The target is a DUF306 domain-containing protein from Actinomycetota.

Target sequence: MHPIIGTWDVSLKTPIGTLSAIYIFSDAGGALTGTASTTSEAVPLAAIDCDGPRVTWRQSVTRPMRLNLDFDVVVDGQTLTGHSRAGRLPRTAVTGTRRATRED

Starting nanobody binder, numbered sequentially along the chain: DVQLVESGGGLVQAGGSLGLSCAASGTISRINVMGWYRQAPGKQREMVATSLNSGRTKYADSAKGRFTISRDNAKNTVYLQMNSLKPEDTAVYYCNYVPIAIGFIAAEYWGQGTQVTVSS

Predicted complex (target, then binder):
């Protein structure tokens, strides 16, 4: 079971404040799947790939324009750290903390 | 927050040209889309042209070949050059600013609108 599986509170430091989203990674038949959500929307994670503790995936925004953001993070116990990048635009730092769960 | 200042609307004869501009000020995100939408009387608002701050653009079919969107990232300003104007282009044109964060739309900002009237 990959250490990224579970629920994460993820933060992005933006010019308009810290944005928070909930990331859920699951194992479906040996393949990693995931979703990311805020209070207003949810998006699927695509092309999830693991190289040891390093995990990469893509998220897409379709409105107002299609934009693919590439995430590249490292999982270290209860934290994940890394960045997101949209093409040639500057990278944005990403941090996350594993959410505790009682149903496991 | 972000404030948008639009300019450039007015009255023009068919076949003429008109340029719109919209300057965004305040807290500007690293990834954003700016663009122009329009709404004619009795119709729904429609996209005209959009521009990602990396330079990629998108046009409505009705605008292709006649309208050009451009932007000056140093001034956070988007422009719409409208050529070969037709009476069907008559509408209120709205500037739109959409910051993108963590693959989500963080907010959506609209200008007050500027009237473009194309006389036959």

All structures and binding changes here come from a computational model that evaluates predicted interfaces, not from measurement.

## Mutant 1: V33L

V33L lowers predicted affinity relative to the starting design. The binder's V33, in CDR1, rests against target loop residues P64 and M65, and the mutant cannot be placed reliably. Leucine is also hydrophobic, but it branches farther from the backbone, a shape that may fit this loop poorly.

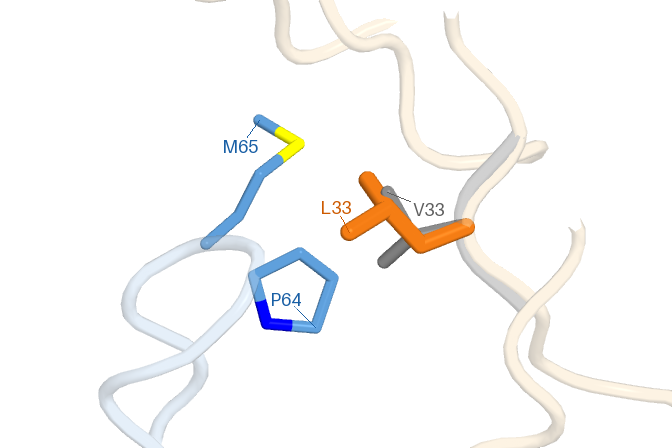
V33L laid onto the earlier design's pose, with the old side chain gray, the new one orange and target P64 and M65 blue. In every panel, a dashed line is a polar contact in that particular model; the text counts only contacts that most of the models share.

## Mutant 2: I31D

I31D, also in CDR1, is expected to hurt. The isoleucine lies against target L89, while the mutant has no dependable pose. Aspartate would plausibly lose hydrophobic contact and put a charge where nothing compensates for its loss of water.

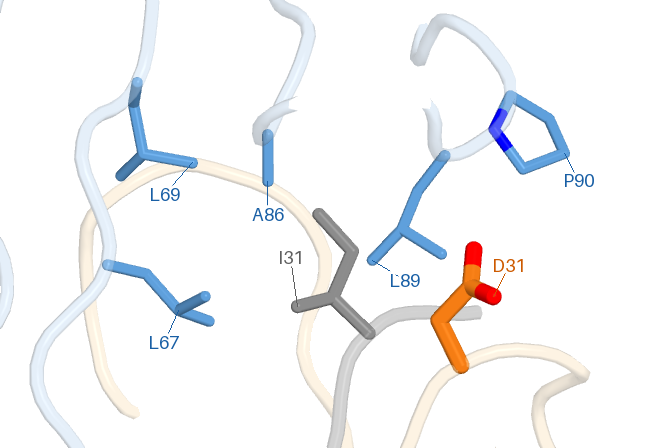
I31D near target L67, L69, A86, L89 and P90.

## Mutant 3: V33I

With V33I, predicted affinity holds about steady. Isoleucine keeps the contacts with target P64 and M65, and binder K58 now reaches M65 too. Isoleucine shares valine's branching next to the backbone, which may explain why it is tolerated where leucine is not. The running best keeps valine.

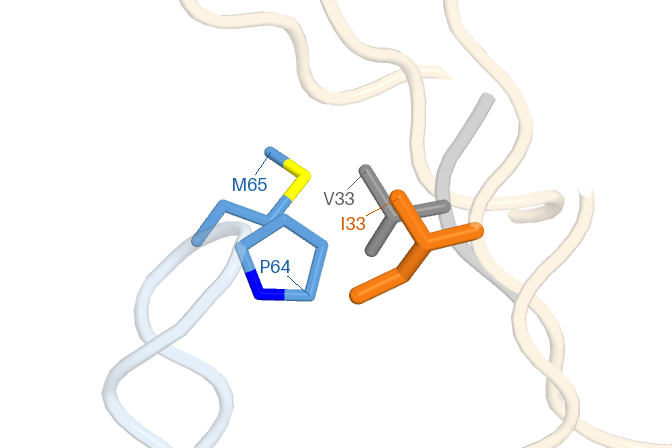
V33I beside target P64 and M65.

## Mutant 4: S51D, S54T, T57R, F104I

Together, S51D, S54T, T57R and F104I weaken the modelled interaction. In the binder's CDR2, S51 and T57 only graze target M65, and S54 meets target L89. In CDR3, F104 covers target A21, A36, S37, T38, E41 and V43. Losing that broad ring could be costly, but the mutant's placement is uncertain and no single mutation can be blamed.

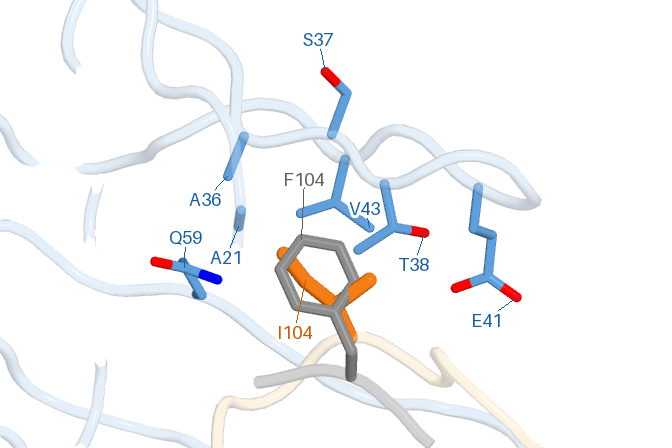
F104I among target A21, A36, S37, T38, E41 and V43.

## Mutant 5: I31M

Predicted affinity falls with I31M. No trustworthy pose shows whether methionine keeps isoleucine's contact with target L89. Since both a charged and a nonpolar replacement do worse, this position may depend on isoleucine's compact shape as well as its hydrophobicity.

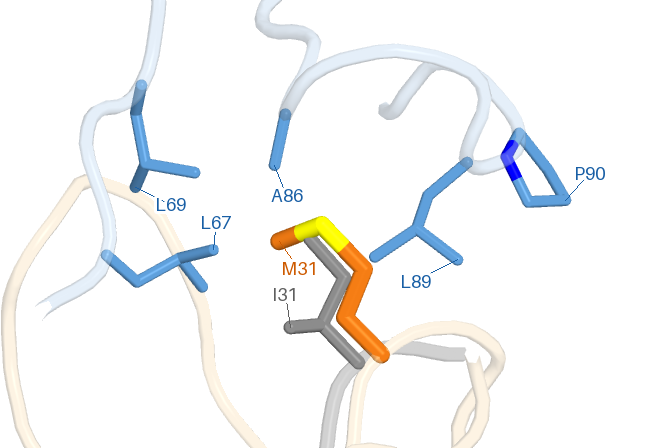
I31M with target A86, L89 and P90.

## Mutant 6: G103A

The modelled interaction gets weaker with G103A. This CDR3 glycine lightly brushes target Q59, V61 and L69, and the alanine mutant's position is unresolved. Even a residue with little contact can matter: glycine may allow a backbone turn, or a close approach, that an added methyl group obstructs.

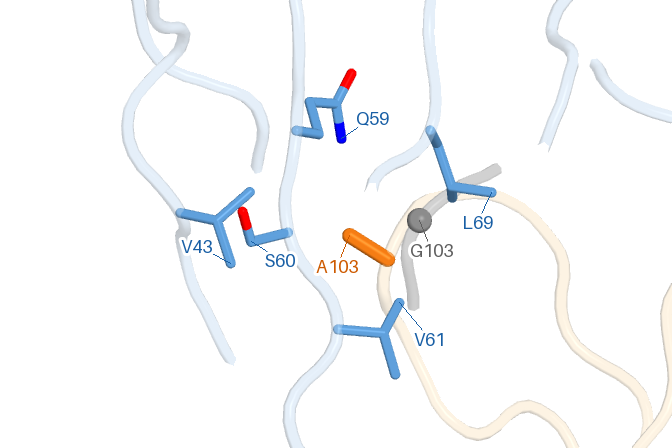
G103A near target Q59, V61 and L69.

## Mutant 7: I105D

I105D, in CDR3, reduces predicted affinity. The isoleucine leans on target R63, so aspartate might seem a natural salt-bridge partner, but no convincing complex emerges. Binder E108 already pairs with that arginine in the starting design, and I105 may instead contribute nonpolar contact.

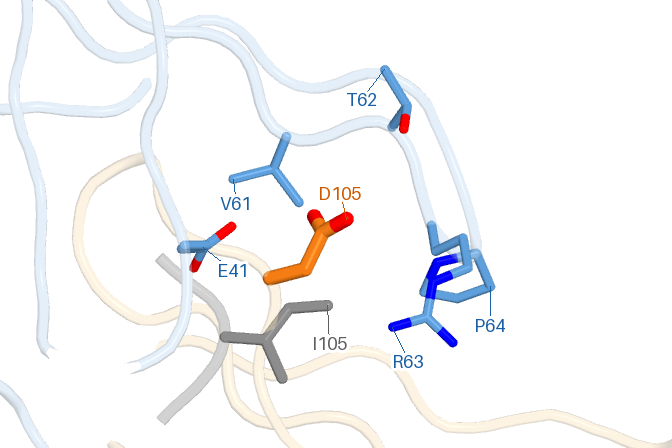
I105D with target E41, V61, R63 and P64.

## Mutant 8: I100G

I100G is expected to hurt binding. The CDR3 isoleucine nestles against target V61 and L67, both hydrophobic strand residues. The mutant cannot be positioned with confidence, but removing the side chain probably sacrifices that packing and loosens the loop. The starting design remains the running best.

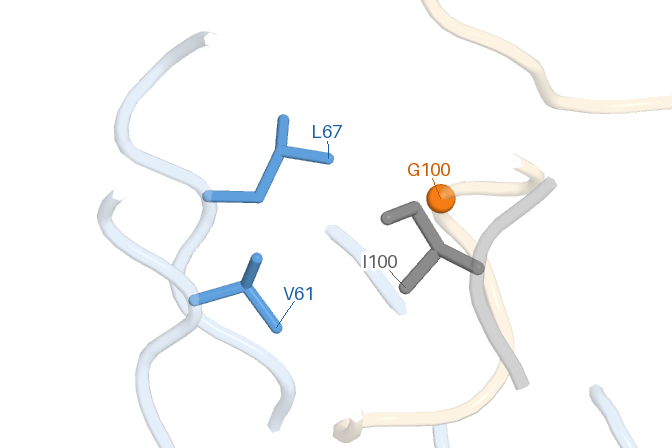
I100G beside target V61 and L67.

## Mutant 9: S29F

Predicted affinity rises with S29F. The small CDR1 serine hardly reaches target P15, whereas phenylalanine spreads across T14, P15 and I16. An aromatic face suits proline and isoleucine, so the gain likely comes from covering more nonpolar surface. This mutant becomes the running best.

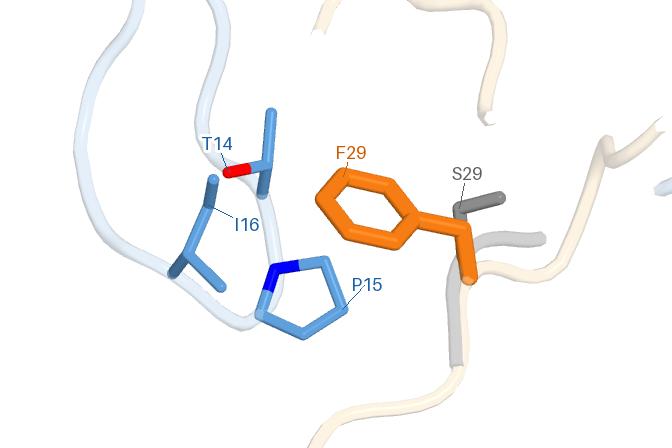
S29F with target T14, P15 and I16.

## Mutant 10: N53D

N53D makes the modelled interaction weaker. The CDR2 asparagine just skims target L89, and aspartate holds no consistent contact. The two are nearly the same size, which suggests that charge beside this hydrophobic loop residue is the problem.

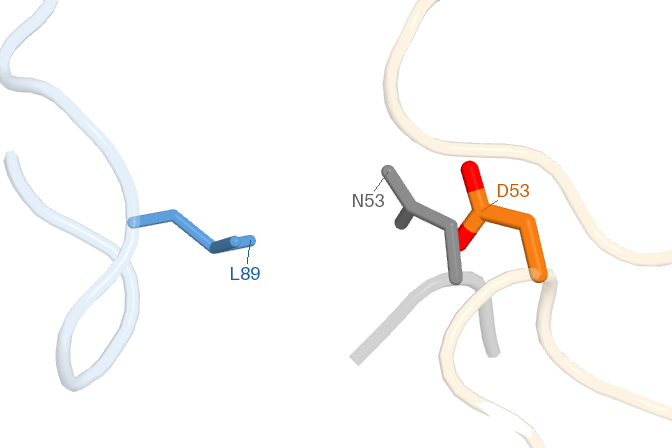
N53D near target L89.

## Mutant 11: R30M, N53L, G103A, F104Y

Combining R30M, N53L, G103A and F104Y sends predicted affinity sharply down. In the running best, R30 rests on target P90, N53 and G103 make only glancing contacts, and F104 fills the patch around target A36 and V43. The mutant yields no reliable arrangement to compare. G103A was unfavorable alone and may contribute, but the shares of the others are unknown.

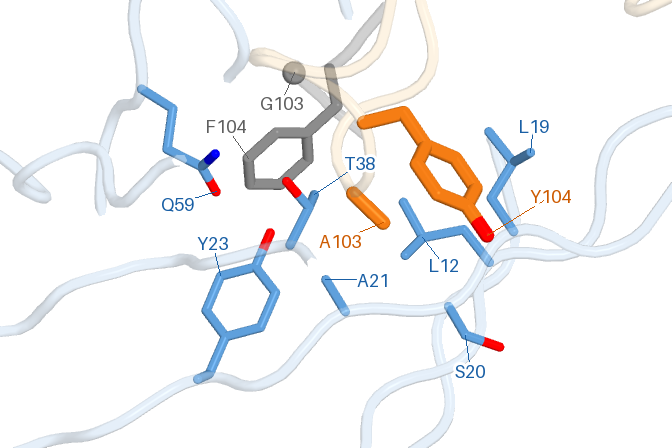
F104Y and G103A with target A21, Y23, T38 and Q59.

## Mutant 12: I102L

I102L, in CDR3, is expected to help. Isoleucine contacts target L12 and F71; leucine keeps both and extends to strand residues V10, S11 and S20. Its backbone hydrogen-bonds to target Q59, as in the starting design, and binder N53 settles against target L89. Leucine's more distant branch seems to fit these strands better. The running best now carries S29F and I102L.

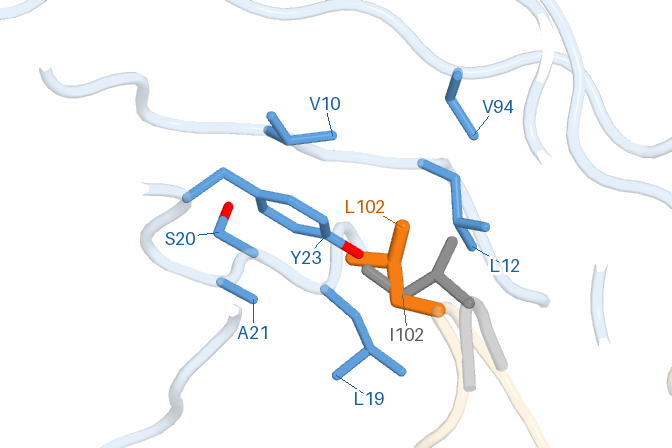
I102L among target V10, L12, L19 and S20.

## Mutant 13: I105Y

With I105Y, the modelled interaction becomes much weaker. Tyrosine lies against target R63 just as isoleucine does, so the contacts do not explain the loss. Neither replacement tried here does as well as the aliphatic original.

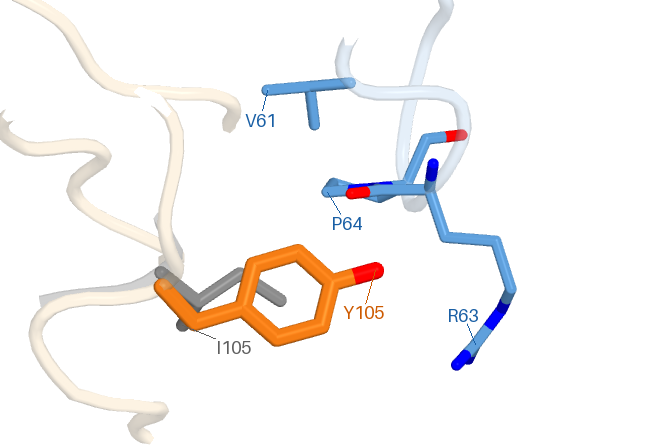
I105Y beside target V61, R63 and P64.

## Mutant 14: A101G

A101G leaves predicted affinity essentially unchanged. The CDR3 alanine has only marginal contact with target L12, T14 and L19. Glycine still grazes L12 and L19, while binder A106 comes to rest on L19. The methyl group appears to add little, though the running best retains it.

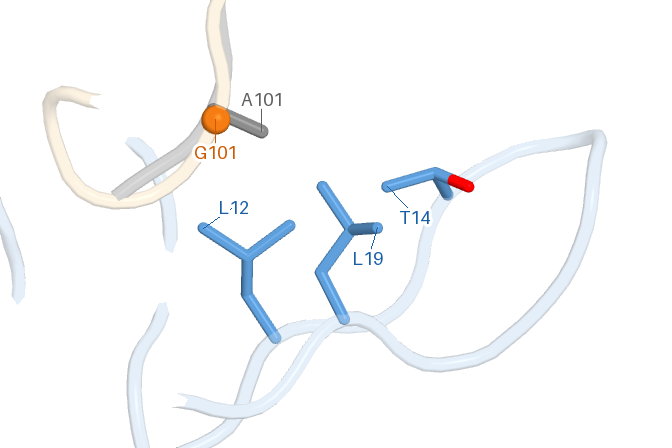
A101G near target L12, T14 and L19.

## Mutant 15: R30K, I31R, T57A, A101D

R30K, I31R, T57A and A101D together are expected to hurt badly. Binder K30 lacks arginine's hydrogen bond to the target R91 backbone, and position 57 stays at the fringe of target M65. Binder R31 keeps target L89, adds packing with S84 and R85, and hydrogen-bonds to S84 and T92. Binder D101 meets target L12 and T92 and makes a backbone hydrogen bond to S84.

Against these gains, binder F29, L52 and S54 lose their packing with target P15, M65 and L89, respectively. The new polar contacts may not repay that loss and the cost of bringing charges into hydrophobic surroundings, although the mutations' individual effects cannot be separated.

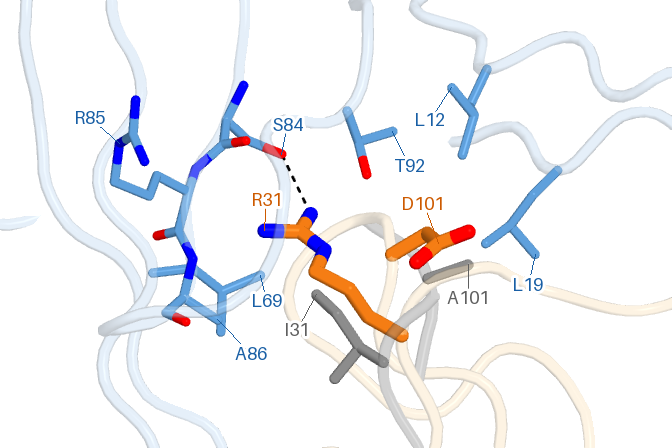
I31R and A101D with target L12, S84, R85 and T92.

## Mutant 16: I100W

Predicted affinity drops steeply with I100W. Isoleucine sits against target V61 and L67, and no credible pose is found with tryptophan. Glycine also did worse here, so the site probably needs enough side chain to fill it but lacks room for a large double ring.

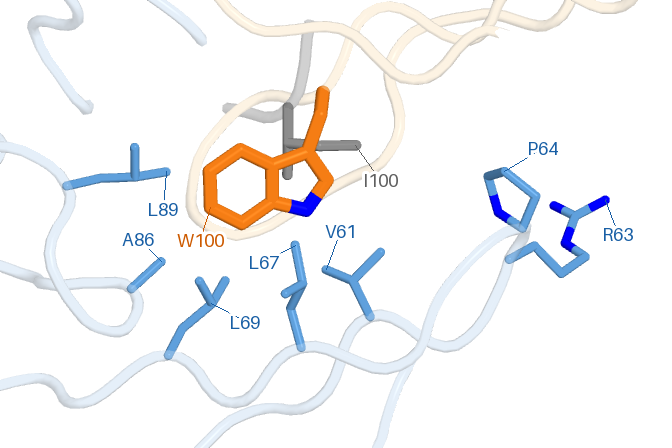
I100W among target V61, P64, L67 and L69.

## Mutant 17: T27Y

T27Y, in CDR1, makes little difference to the modelled interaction. Tyrosine adds target T14 to threonine's contact with P15, and binder L102 gains target V94. However, binder F29 loses target P15 and binder L52 loses target L67. The gains and losses may cancel, and the mutation is not carried forward.

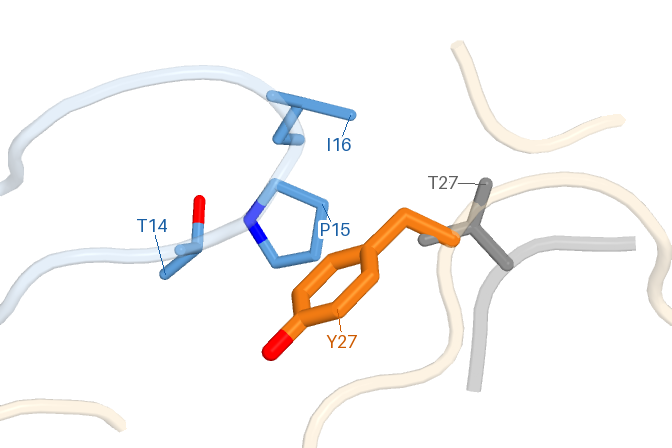
T27Y beside target T14, P15 and I16.

## Mutant 18: F104L

F104L causes a large fall in predicted affinity. Phenylalanine spans target A36, S37, T38, E41 and V43, while leucine retains only E41 and V43. Binder T27 and F29 also come away from target P15, and binder N53 from target L89, although new backbone hydrogen bonds form to target Y23 and E41. The ring may help seat the whole nanobody as well as cover its own patch.

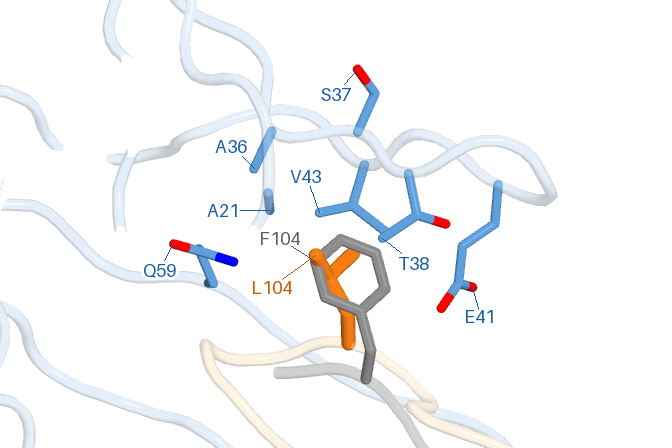
F104L with target A36, S37, T38, E41 and V43.

## Mutant 19: R30L, R56S, K58D, A106I

The modelled interaction gets stronger with R30L, R56S, K58D and A106I. In CDR1, L30 trades arginine's hydrogen bond to the target R91 backbone for packing against P90. In CDR3, I106 sits against target L19, which alanine scarcely reached.

In CDR2, S56 gives up arginine's hydrogen bond to the target R66 backbone and most of its contact with M65, while position 58 remains peripheral. Binder L102 also loses target S11. Added hydrophobic contact plausibly outweighs these losses, but the credit belongs to the set, which joins the running best.

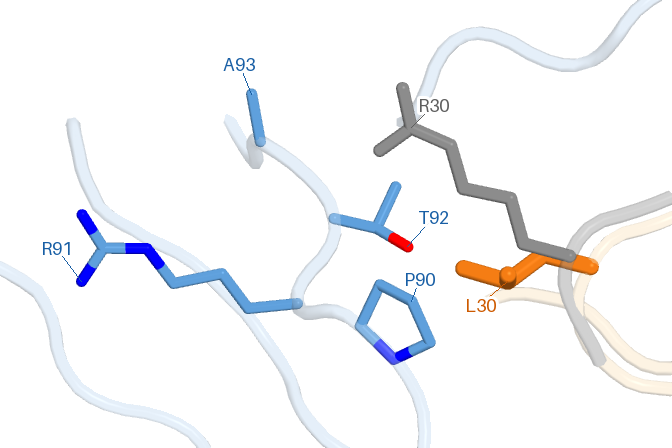
R30L near target P90, R91, T92 and A93.

## The best design and what this target wants

The overall best carries S29F, R30L, R56S, K58D, I102L and A106I. Its predicted affinity is far above that of the starting design, and its interface is modelled with confidence.

Final sequence: DVQLVESGGGLVQAGGSLGLSCAASGTIFLINVMGWYRQAPGKQREMVATSLNSGSTDYADSAKGRFTISRDNAKNTVYLQMNSLKPEDTAVYYCNYVPIALGFIIAEYWGQGTQVTVSS

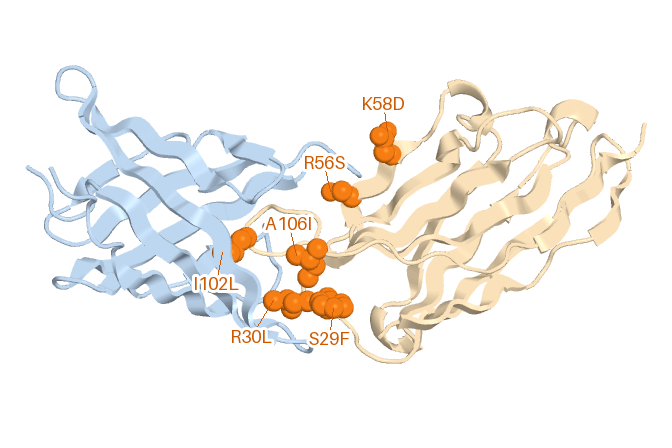
The final complex, with the target pale blue, the binder pale orange and side chains that differ from the start as orange spheres.

The predictions favor a largely hydrophobic binder surface with closely matched shapes. In CDR3, that means leucine at 102 against target V10, L12 and F71, and phenylalanine at 104 over the patch around target A36 and V43. Medium-sized isoleucines suit 100 and 105, beside target V61 and P64, and glycine suits 103.

In CDR1, they favor an aromatic ring at 29 on target P15 and I16, isoleucine at 31, and valine or isoleucine at 33 against target P64 and M65. In CDR2, L52 covers target M65 and L67, while uncharged N53 and S54 meet target L89. Aliphatic side chains at binder 30 and 106 fit target P90 and L19, though they are supported only as part of a group.

The changes to avoid, by these predictions, are aspartate at binder 31, 53 or 105, large aromatics at 100 or 105, and smaller side chains at 100 or 104. Even mild swaps such as V33L, I31M and G103A are disfavored, and extra hydrogen bonds should not be counted on to replace well-fitted nonpolar packing.